Interviewer: What is the target, and where does the binder sit?

Designer: It is eIF1, a eukaryotic translation initiation factor. The site spans its strands, nearby loops and one helix. Every structure and binding outcome here is computed, not measured.

Interviewer: The target sequence is: MSQIQNLKTRDPFADASKGEDNRGQEGLIHIRVQQRSGRKTLTTVQGISDDYDKQKIVKACKKEFACNGTVVNHSEYGEVIQLQGDQRNNICHLFVNIGLAKLEQLKVHGF

The starting minibinder, 73 residues long, is: SNDADLSDAERNRRAQRRAIRLYRRSPRRAFRYWNRFQRREAAEAAGVEEEEVGGAGEWDYEDFEYFMEMAMQ

Co-folded model of the target and the binder:
Amino acid sequence: MSQIQNLKTRDPFADASKGEDNRGQEGLIHIRVQQRSGRKTLTTVQGISDDYDKQKIVKACKKEFACNGTVVNHSEYGEVIQLQGDQRNNICHLFVNIGLAKLEQLKVHGF
Amino acid sequence: SNDADLSDAERNRRAQRRAIRLYRRSPRRAFRYWNRFQRREAAEAAGVEEEEVGGAGEWDYEDFEYFMEMAMQ
């Protein structure tokens, strides 16, 4: 725990969903990349509709992108997909190809 | 395989809770437990033996620590 100023349970995911009154699926699916320890990256995907089985999505991602991943159960944002590496492009292509989301529904952060 | 048990989501939630409990006592034991769980899930999903699961079944420790930090919030 390196940051006590987030005692109000704000985390990086809240900033990405700050646009108007949209939260999660209502407006956008948020795709973020974070750099850990200066060497590794992670991709998180927030805001996928509850109509979708995130475990099946993660399984497809792990197979198609040759990476590890899981669904993280976040206390405030619910189910968030976490994938090893920078999967921003891969996730966008997959979601559009399978019809899960249109390009305008995807908000890619950090580039 | 026998999958009359729990859903994928329920298995993942239970494994996550157990990994968190282990992590508080021994991060290394939690990491081994989590990797074993993930390897089995990947093998079942692919319909192969655990020895045939490639990198998709093995977790990096730094990714695991990040996952624990998020899951423990």

Each mutant is compared with the best design so far, the reference. Is complex formation predicted to be favoured or disfavoured by the binder edit F67Y?

Designer: Strongly disfavoured. F67, in helix 3, rests against target T70 and V72, and the mutant cannot be placed reliably. Tyrosine's hydroxyl may be costly to bury there.

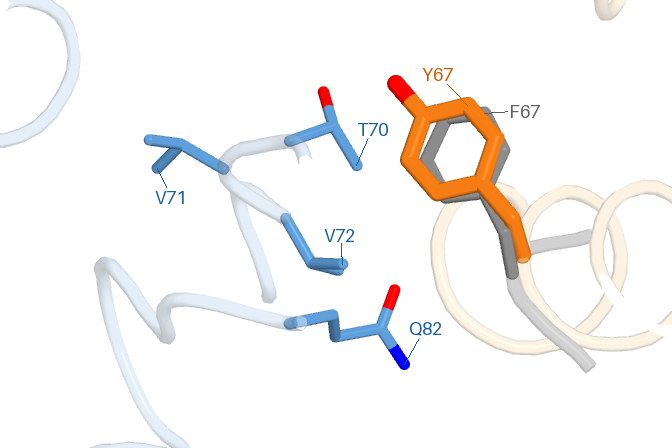
F67Y, with the old side chain gray, the new one orange, and target T70, V71, V72 and Q82 blue. The close-ups each come from a single predicted structure, whose polar contacts are dashed; the text counts only contacts that most of the models share.

Interviewer: Is the G57L mutant predicted to be better, worse or tied?

Designer: Far worse. This loop glycine only grazes target N68. Leucine may crowd the loop or restrict a bend that glycine allows.

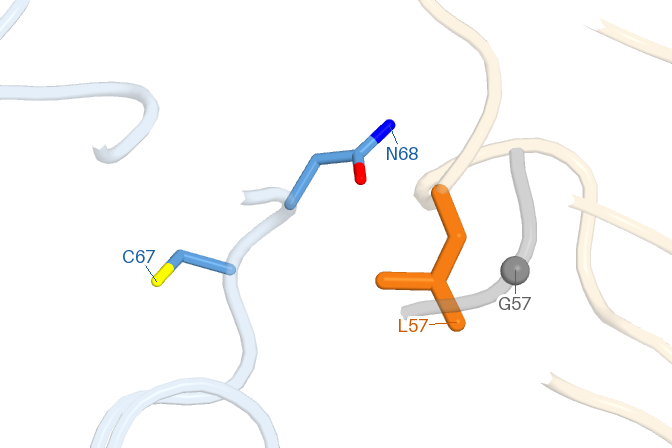
G57L beside target C67 and N68.

Interviewer: Tell me what E44A does to predicted affinity.

Designer: It lowers it. E44, in helix 2, has no lasting contact with the target, so the contacts don't explain the loss.

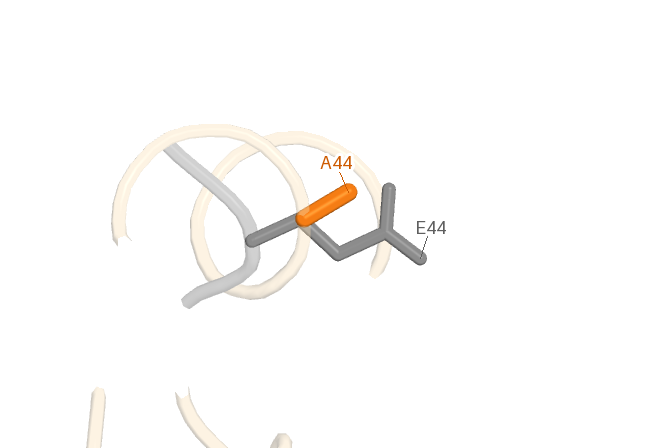
E44A, with no target residue close enough to draw.

Interviewer: Do A9Y, G55P and Q73R together raise, lower or preserve modelled binding?

Designer: They lower it. In the reference, A9 in helix 1 brushes target Q55, loop G55 brushes target N68, and terminal Q73 hydrogen-bonds through its backbone to target S75. The mutant's placement is uncertain, and no single edit can be blamed.

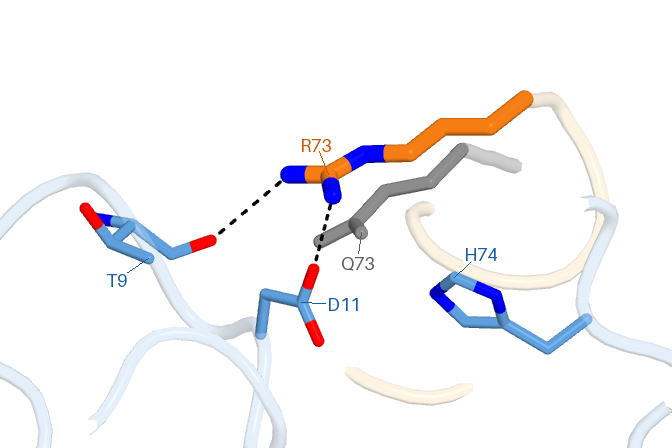
Q73R near target T9, D11 and H74.

Interviewer: Do the predictions favour the complex with N12F, M70F and A71L?

Designer: They strongly disfavour it. N12, in helix 1, hydrogen-bonds to target T70 and the V71 backbone, which a phenyl ring cannot do. In helix 3, M70 leans on target V72, while A71 skims target V72 and N73. Lost bonds or added bulk could be responsible.

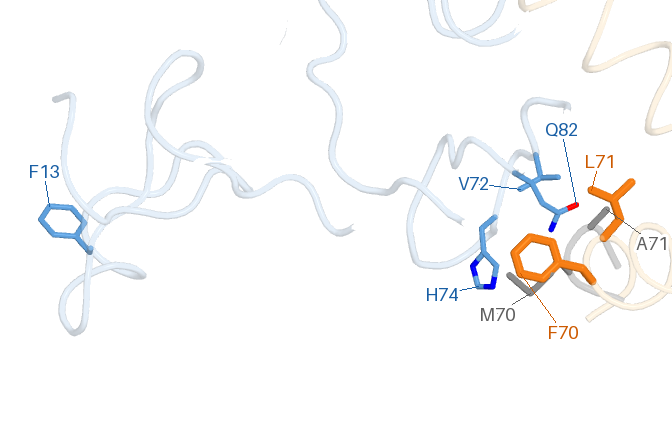
M70F and A71L near target F13, V72, H74 and Q82.

Interviewer: Better, worse or tied for R13Y, G55A and E62H?

Designer: Far worse, by prediction. R13, in helix 1, lies against target N73. E62, in helix 3, hydrogen-bonds to target S37 and, through its backbone, to target R36. Losing an acid beside that basic patch may hurt, but its effect can't be separated from those of R13Y and G55A.

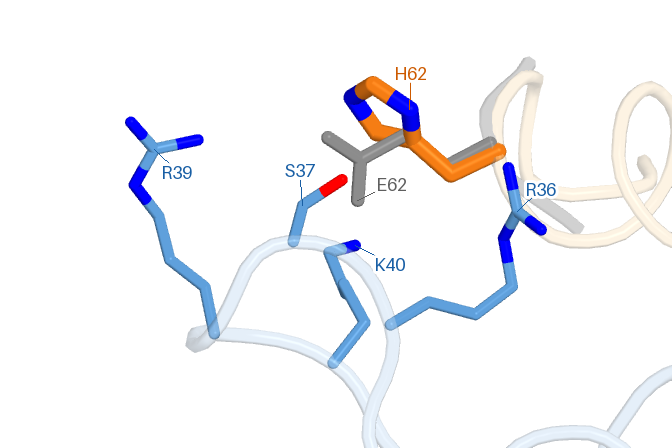
E62H laid onto the reference pose, near target R36, S37, R39 and K40.

Interviewer: What does E62D alone do to expected affinity?

Designer: It lowers it sharply, leaving no dependable binding arrangement. Aspartate keeps the charge but is one carbon shorter, so reach or helix stability may matter in this reference.

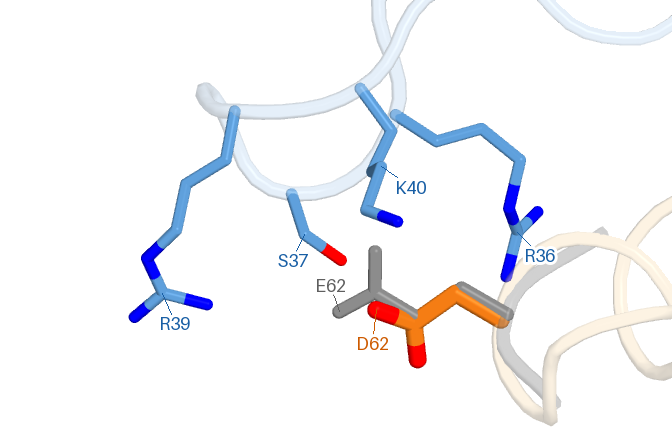
E62D laid onto the reference pose, near target R36, S37, R39 and K40.

Interviewer: Does D60S raise, lower or preserve predicted binding?

Designer: It lowers it greatly. Loop residue D60 forms a salt bridge with target K40. Serine is polar but neutral, so the missing charge is a likely cause.

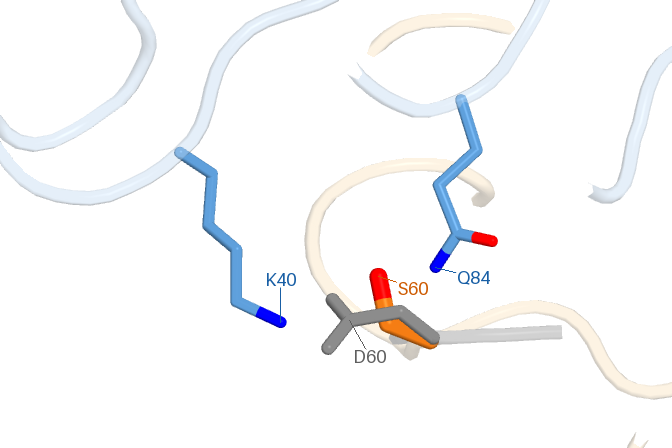
D60S laid onto the reference pose, beside target K40 and Q84.

Interviewer: Is the modelled complex favoured or disfavoured by N12F alone?

Designer: Heavily disfavoured. N12 nestles against target Q55 while bonding to target T70 and V71. A backbone group needs a polar partner when covered, and phenylalanine probably offers only bulk. This edit is damaging even without M70F and A71L.

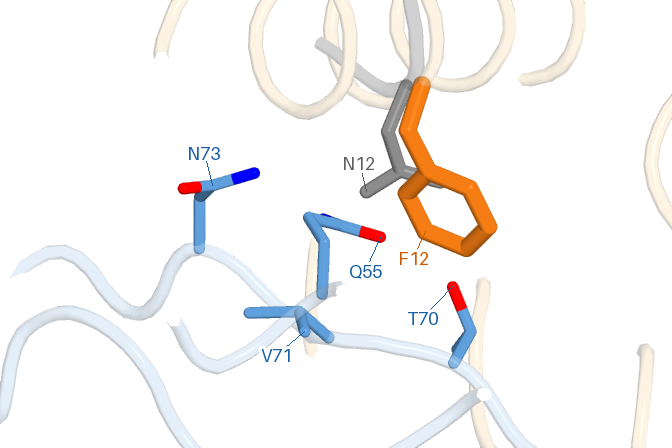
N12F laid onto the reference pose, among target Q55, T70, V71 and N73.

Interviewer: How would you tag E52S: better, worse or tie?

Designer: Worse, as computed. E52 sits in a loop without a steady target partner, so no contact accounts for it.

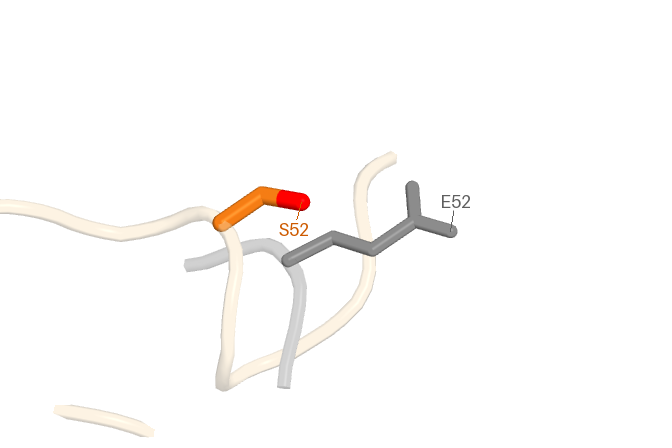
E52S, with no target residue near enough to show.

Interviewer: What happens to predicted affinity with D60G?

Designer: It falls steeply. Glycine, like serine, cannot form the salt bridge to target K40. It may also loosen the loop, but lost charge fits both mutants.

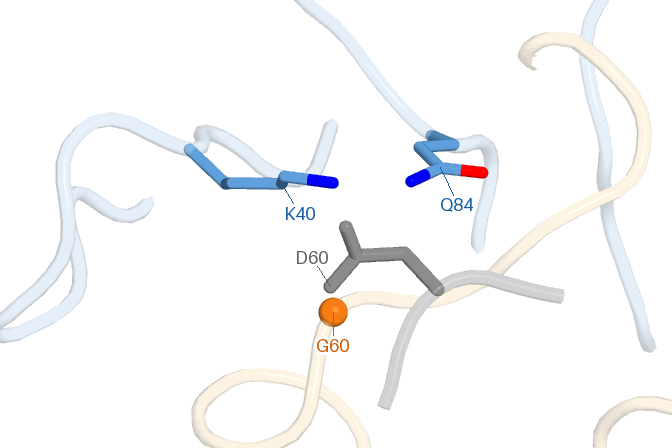
D60G beside target K40 and Q84.

Interviewer: Is V48E expected to raise, lower or preserve binding?

Designer: To lower it greatly. Loop residue V48 makes no persistent target contact, so the cause is unclear. Another charge in an already acidic stretch might disturb the binder's own shape.

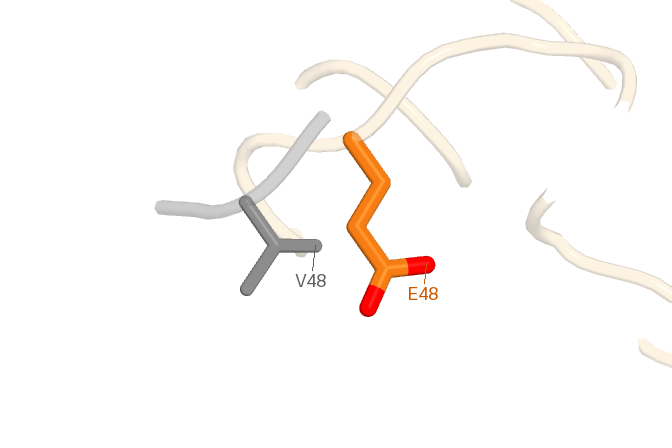
V48E, with no target residue within drawing range.

Interviewer: Does G55Y favour or disfavour the predicted complex?

Designer: It strongly disfavours it. G55 hardly meets target N68. The loop may need glycine's small size or flexibility, which would also fit the mutants containing proline and alanine here, though those carry other edits.

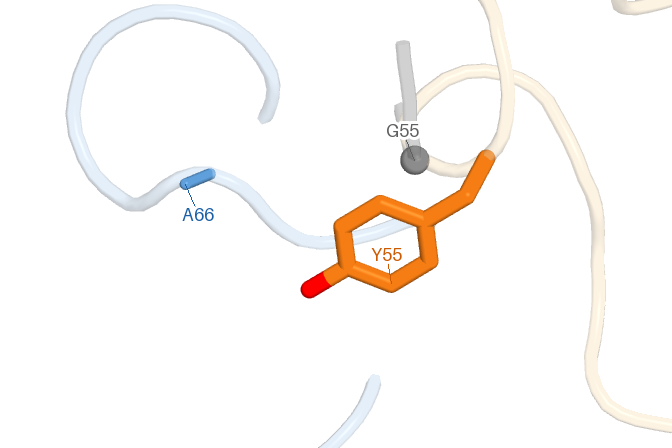
G55Y laid onto the reference pose, near target A66.

Interviewer: Is M68I better, worse or a tie?

Designer: Far better in the predictions, and it becomes the reference. Neither residue at this helix 3 position steadily touches the target. Elsewhere, binder A56 gains contact with target K62 and binder Y66 with target T44, while binder Q38 loses its hydrogen bond to target K62. Isoleucine may act indirectly, by adjusting the binder's internal packing.

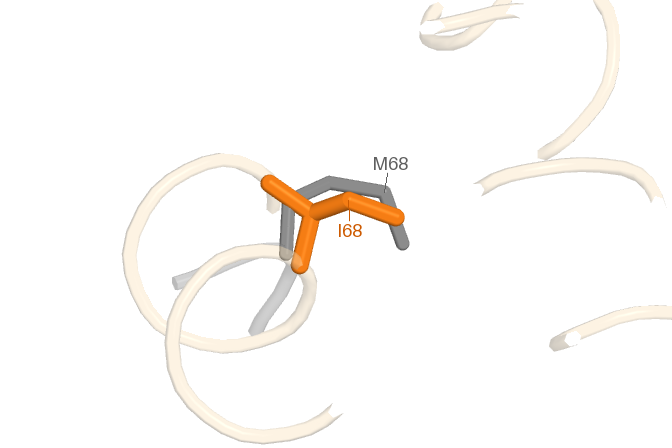
M68I, with no target residue close enough to draw.

Interviewer: On that reference, what do Q16Y, Q38N and F67M do to computed affinity?

Designer: They lower it sharply. Q16, in helix 1, hydrogen-bonds to target N73 and the backbone of target V71 and N73, which tyrosine would struggle to reproduce. Q38, in helix 2, is peripheral, while F67M removes the ring covering target T70 and V72. Each edit's share is unknown.

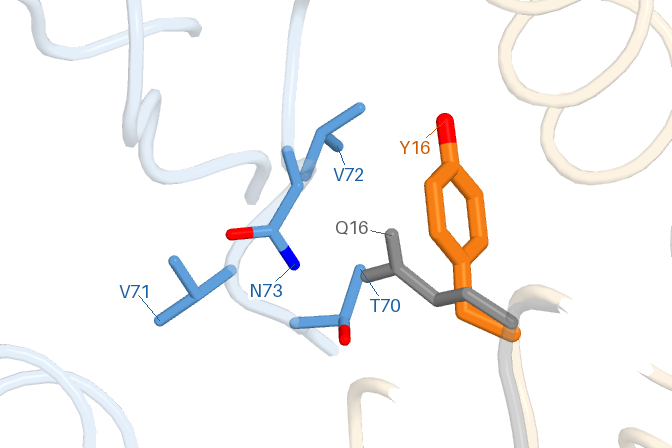
Q16Y laid onto the reference pose, along target T70, V71, V72 and N73.

Interviewer: Do E62D, Y66F and M70L raise, lower or preserve predicted binding?

Designer: They raise it, and all three join M68I in the reference. Where E62 has a backbone bond to target R36, D62 has a hydrogen bond to target S37 and a salt bridge with target K40. F66 keeps tyrosine's contacts with target Q34, R36, L42, T44 and Q82, suggesting the ring does the work. L70 trades target F13 for V72 and still meets target H74. Binder R11 also stops sitting close to the like-charged target K59, and binder A56 leaves target K62.

No edit earns the credit alone. Since E62D by itself is far worse in the starting design, its effect may depend on its neighbours.

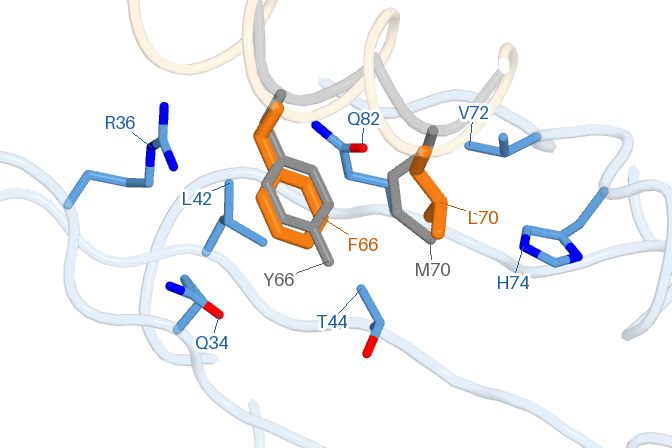
Y66F and M70L against target Q34, R36, L42, T44, V72, H74 and Q82.

Interviewer: Is complex formation favoured or disfavoured by W34F, Q38H and F66Y?

Designer: Disfavoured, in the model. In helix 2, the smaller F34 keeps little of tryptophan's contact with target T70, although H38 gains a hydrogen bond to that threonine. Y66 loses the contact with target R36. Reduced packing may outweigh the new bond.

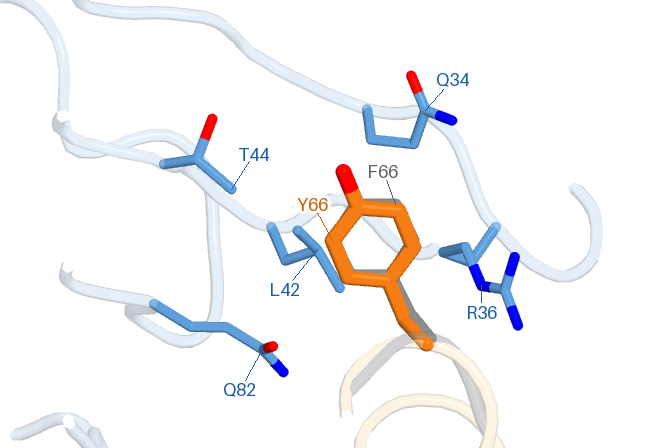
F66Y among target Q34, R36, L42, T44 and Q82.

Interviewer: Does W59L come out better, worse or tied?

Designer: It is predicted to be far worse. Loop residue W59 spreads across target N68, G69 and T70, and the mutant finds no convincing placement. A broad ring suits the flat surface at a glycine, and leucine probably cannot cover it.

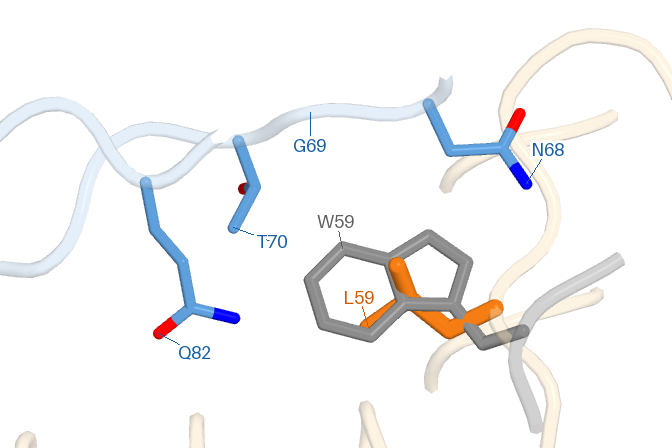
W59L near target N68, G69, T70 and Q82.

Interviewer: Which design is best overall?

Designer: The one carrying E62D, Y66F, M68I and M70L. It is predicted to bind far better than the start, with a confidently modelled interface.

Its sequence is: SNDADLSDAERNRRAQRRAIRLYRRSPRRAFRYWNRFQRREAAEAAGVEEEEVGGAGEWDYDDFEFFIELAMQ

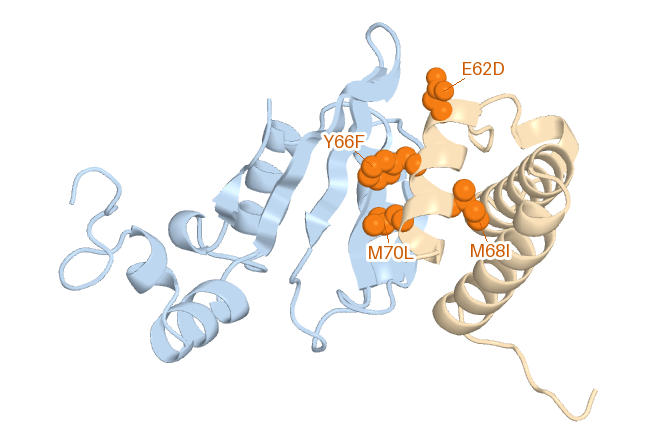
The final complex, with the target pale blue, the binder pale orange, and side chains that differ from the start as orange spheres.

Interviewer: What does this target want from a binder?

Designer: The predictions favour aromatic and nonpolar side chains over its strands: binder W59 on target N68 to T70, binder W34 and F67 on target T70, binder F66 around target L42, and binder F67 and L70 on target V72. They favour amides at binder 12 and 16, bonding along target T70 to N73, and acids facing the basic patch, with binder D60 and D62 at target K40 and binder E65 at target R36. Single edits support N12, W59, D60 and F67 most directly, along with isoleucine at binder 68, away from the interface.

They disfavour neutralising binder D60, shrinking W59, adding a hydroxyl to F67, or putting bulky residues at N12, G55 or G57. Even binder positions without steady target contact, such as E44, V48 and E52, cannot be assumed free to change.